# A minibinder against a HigA antidote protein

The starting design is an 82-residue helical minibinder set against a bacterial addiction module antidote protein of the HigA family.

Target: MKILTKDKEFYKAPPIYELKRPPIHPGEILLEEFLKPLNISQTELAKDLGVSFRTINEIVNQRRRISPEMAIRLAQRFGTTPEFWLNGQNRYDLWKAYKKLKKTF

Starting binder: MSLEEKAEKNGEKTAKEILKRYGFDRMKHIFELVKDDPEMLKNFAQWMKMYLRFIKKNPELKDFEEEAKKLIEKLKEEIKKQ

The binder's helix 1 lies along target P37, L38 and Q76 to F78. Helix 2 meets target E32 and E33, the following loop pairs aspartates with target R21 and R91, and helix 3 covers target T80, F84 and N87. All structures and binding effects described here are computed, not measured. Each round makes one or two swaps in the template, the best design so far.

## Helix 2 and the loop region

With R26->W, the binder is expected to bind less tightly. The arginine in helix 2 forms a salt bridge with target E33 and a hydrogen bond to the backbone of target E32. Tryptophan leans against target E33 and F34 and bonds to the E33 backbone, but these contacts apparently cannot replace the charge pairing. R26 stays.

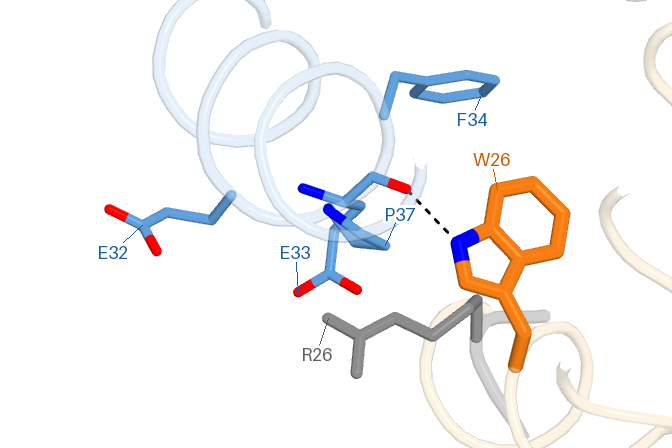
R26->W beside target E32, E33, F34 and P37, with the old side chain gray, the new one orange and target residues blue. Only one of the repeated predictions is pictured each time, with dashes for its possible hydrogen bonds; the discussion ignores those that don't recur across predictions.

Consider K35->E, which leaves predicted binding about the same. The loop lysine only grazes target R21, and glutamate finds no steady partner. Some nearby contacts lapse, including the salt bridge from binder D36 to target R21, without evident cost. The template keeps K35.

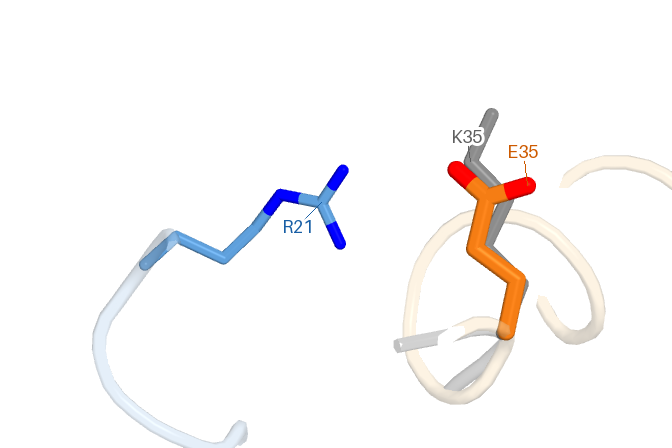
K35->E near target R21.

The binder with E32->P/E39->D is a weaker predicted hit than the template. Proline in helix 2 loses the backbone hydrogen bond that binder E32 makes with target R21, and the D36 salt bridge goes too. In helix 3, the shorter aspartate scarcely reaches target R91, where glutamate rests against it. Either swap could be responsible, and neither is kept.

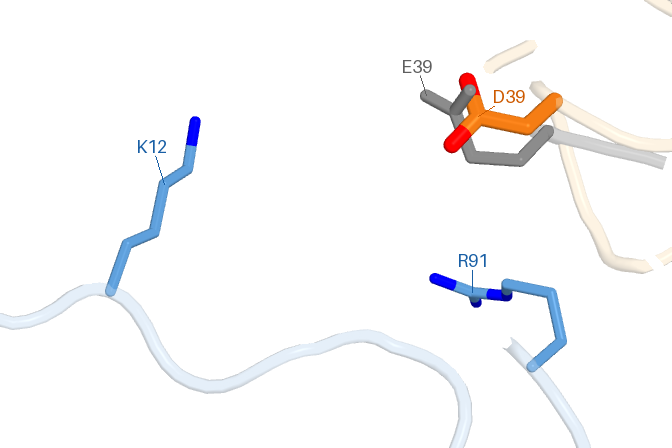
E39->D near target K12 and R91.

## Helix 1 and the start of helix 3

Introduce T14->M and the result is a decline in predicted binding. This helix 1 threonine touches target F78 and hydrogen-bonds to the backbone of target R77. Methionine keeps the F78 contact and reaches target L38, but has no hydroxyl to make the bond. That bond seems worth more than the added nonpolar contact, and T14 remains.

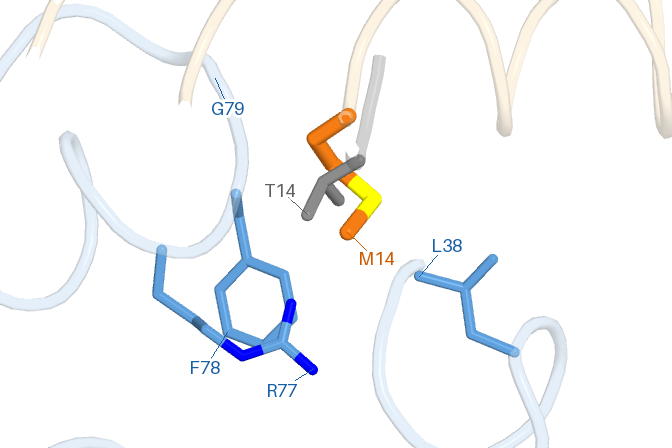
T14->M among target L38, R77, F78 and G79.

For E39->V, the computed binding outlook is positive. Glutamate lies against target R91 without forming a salt bridge, while valine fits against both R91 and target N87. A compact nonpolar group may suit the hydrocarbon portions of these side chains better than a carboxylate does. V39 enters the template.

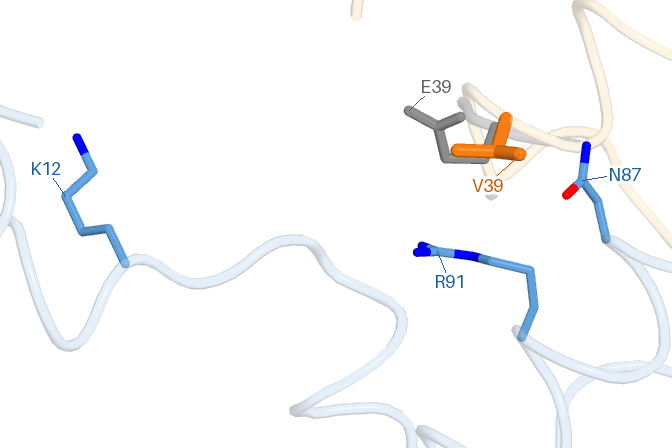
E39->V with target K12, N87 and R91.

With K9->E, the binder is expected to bind about as tightly. Neither residue makes steady contact with the target from this helix 1 position, which probably explains why reversing the charge matters little. K9 is retained.

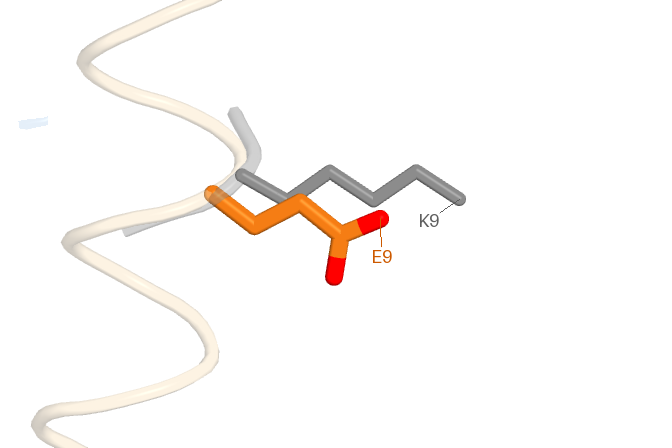
K9->E, with no target residue close enough to draw.

## Around target P37, G79 and F84

Take Y22->V/W47->N, which hurts predicted binding. Binder Y22 rests on target P37 and hydrogen-bonds to its backbone, and valine does neither. In helix 3, W47 spans target F34, T80 and F84, whereas asparagine touches only F84. Binder V39 and M40 also lose contacts. The cost cannot be divided between the swaps, and both are dropped.

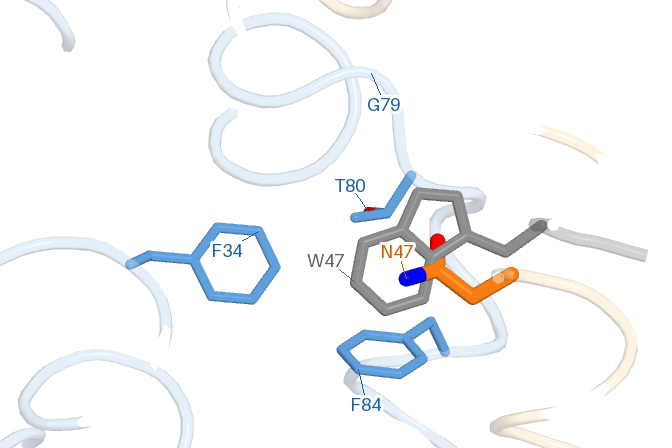
W47->N with target F34, G79, T80 and F84.

The binder with W47->V is a stronger predicted hit. Valine gives up target F34 but holds T80 and F84. Further along the binder, Y51 gains a hydrogen bond to the backbone of target F78, and F54 meets target G79. A smaller nonpolar side chain plausibly lets this stretch settle closer. V47 joins the template.

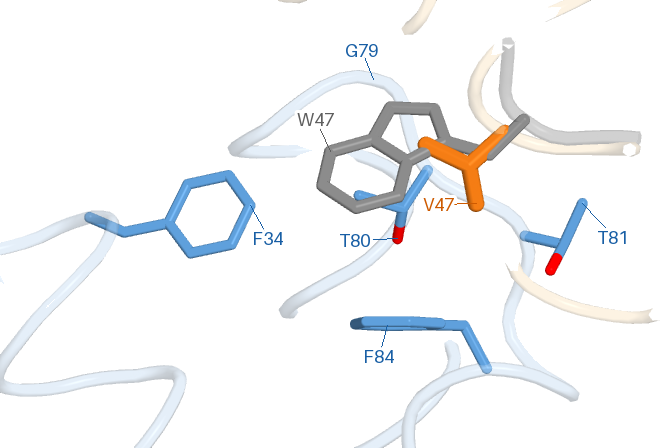
W47->V with target F34, G79, T80, T81 and F84.

Introduce G11->Q and predicted binding declines. The helix 1 glycine just brushes target F78 and G79. Glutamine contacts target Q76 and G79 and bonds to the backbone of target A75, but binder Y51 and F54 lose their new contacts, and binder N10 leaves target R77. In this template, the added side chain seems to displace its neighbors. G11 stays.

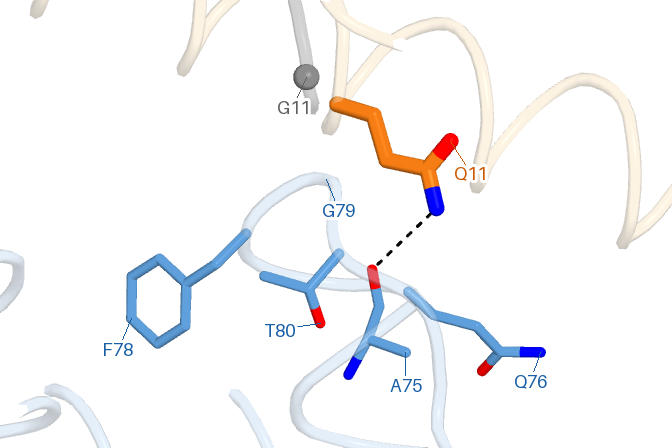
G11->Q beside target A75, Q76, F78, G79 and T80.

For R26->A/A45->L, the computed outlook is strongly negative. Alanine still touches target E33 but forfeits the salt bridge and the bond to the target E32 backbone. Position 45, in helix 3, has no steady target contact with either residue, and binder F54 slips off target G79. Losing the arginine is a likely cause, given the tryptophan result, though L45 may contribute. Neither swap is kept.

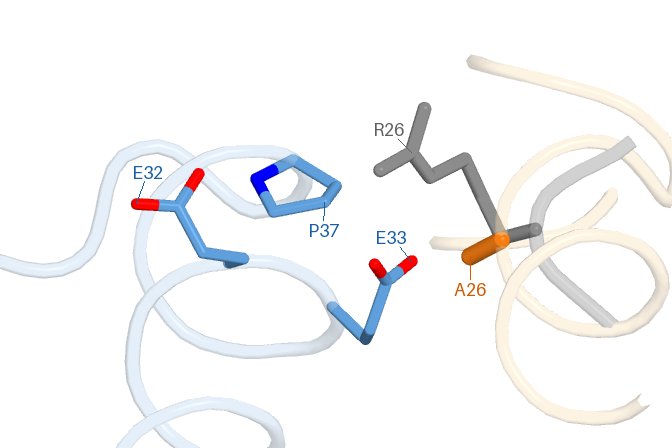
R26->A facing target E32, E33 and P37.

With N43->S/M50->K, the binder is expected to bind more tightly. Both positions lie in helix 3. Serine preserves asparagine's contact with target F84 and its hydrogen bond to target N87. Lysine lies against target T80, as methionine does, and adds a hydrogen bond to its backbone. That bond could explain the gain, but neither swap is tested alone. Both enter the template.

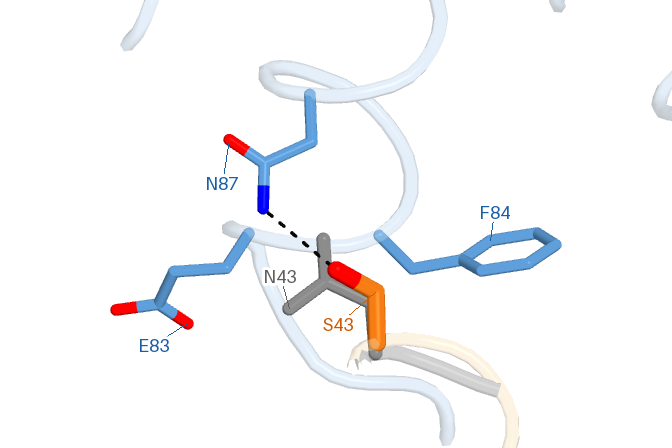
N43->S with target E83, F84 and N87.

## The edges of helices 1 and 3

Consider N10->Q, which hardly changes predicted binding. Both amides lie against target R77, so the extra methylene seems to matter little. Binder G11 gains a backbone hydrogen bond with target Q76 and binder K50 reaches target G79, without clear benefit. The template keeps N10.

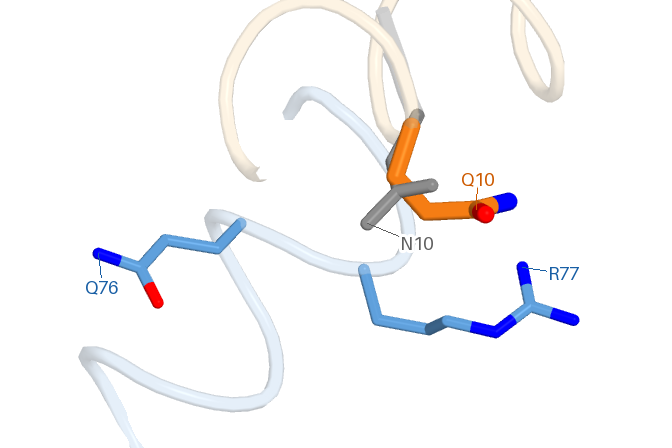
N10->Q beside target Q76 and R77.

The binder with K42->E is a comparable predicted hit. In the starting design, this helix 3 lysine sits near the like charge of target K12. In the current template it has no steady target contact, and neither does glutamate, so there may be no repulsion left to relieve. K42 remains.

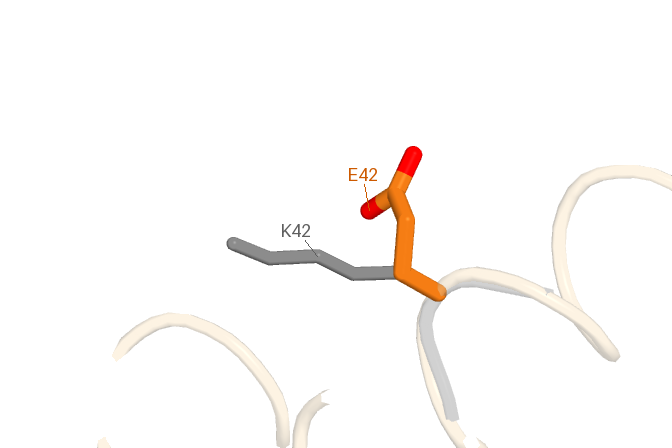
K42->E, with no target residue within drawing range.

Introduce E17->A and predicted binding barely shifts. The helix 1 glutamate rests against target L38, which alanine only skims. A leucine offers no partner for a carboxylate, and binder I18 also covers it, so the contact is probably dispensable. E17 stays.

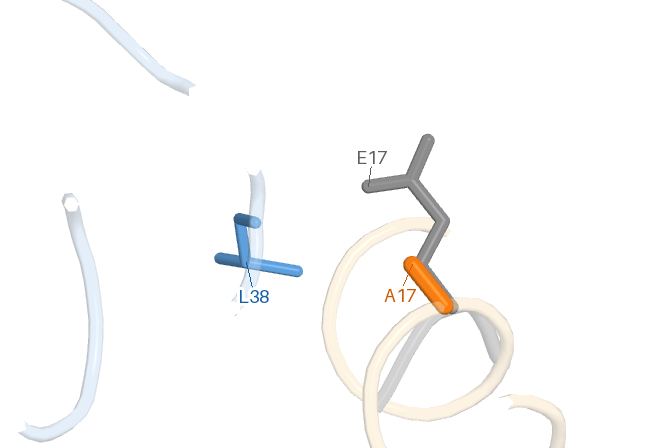
E17->A next to target L38.

For G11->R/E32->N, the computed outlook is negative. Asparagine preserves the backbone hydrogen bond to target R21. Arginine reaches target G79, but binder F54 loses that residue and binder A7 loses target Q76. Crowding at position 11 is a reasonable suspect, although the pairing leaves it unproven. Both swaps are discarded.

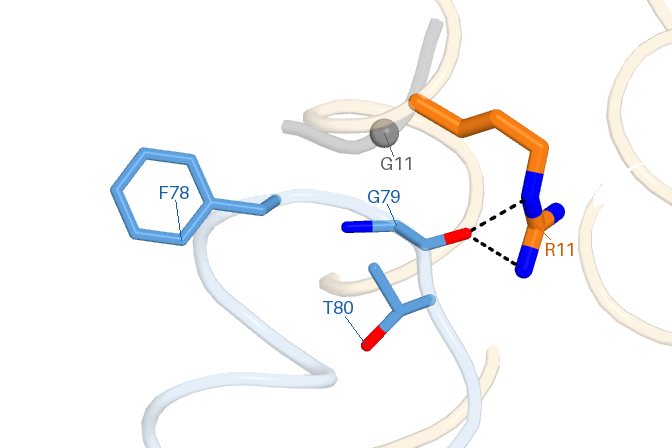
G11->R near target F78, G79 and T80.

With G11->Q/I18->L, the binder is expected to bind about as tightly. Leucine covers target F34 and L38 just as isoleucine does. Glutamine again touches target Q76 and G79, now bonding to the Q76 backbone, and this time its neighbors keep their contacts. The difference from G11->Q alone could reflect L18 or the intervening helix 3 swaps. The template is unchanged.

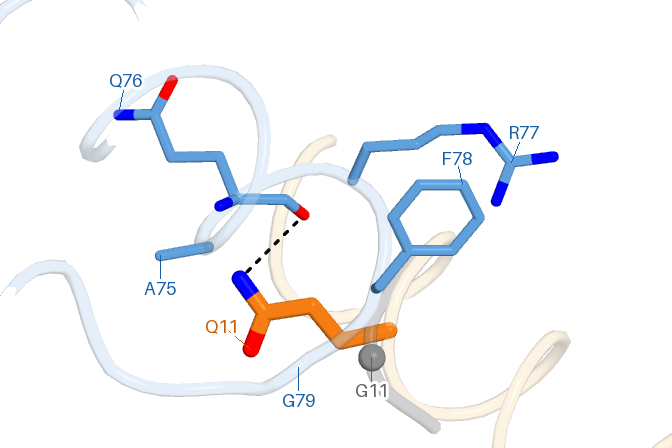
G11->Q with target A75, Q76, R77, F78 and G79.

## The whole interface

The best design carries E39->V/N43->S/W47->V/M50->K, all in helix 3. Its predicted binding is far better than that of the starting design, and its interface is modelled with confidence.

Final binder: MSLEEKAEKNGEKTAKEILKRYGFDRMKHIFELVKDDPVMLKSFAQVMKKYLRFIKKNPELKDFEEEAKKLIEKLKEEIKKQ

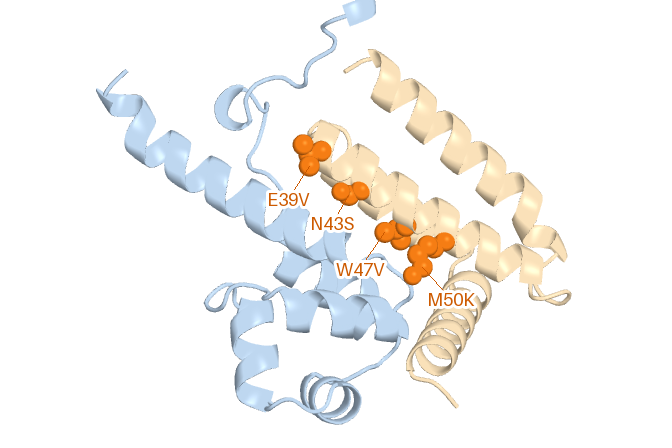
The final complex, with the target pale blue, the binder pale orange and side chains that differ from the start shown as orange spheres.

Against this target, the predictions favor a binder that surrounds a nonpolar patch with well-placed polar contacts. Binder I18, I30, M40, F44 and V47 together cover target F34, L38 and F84. Compact nonpolar side chains are favored at 39 and 47, the latter apparently leaving room for binder Y51 and F54 to reach target F78 and G79. Serine at 43 and lysine at 50 are favored as a pair, hydrogen-bonding to target N87 and T80.

The predictions also favor keeping arginine at 26, opposite target E33, and threonine at 14, bonded to the target R77 backbone. Binder Y22 holds target P37, and binder D36 and D37 pair with target R21 and R91, though none of these is varied alone. Binder positions 9, 10, 17, 35 and 42 tolerate the swaps tried. Glycine is the safest choice at 11, where larger side chains bring no predicted gain and can displace neighbors. The main thing to avoid is trading the polar anchors at 14 and 26 for nonpolar bulk.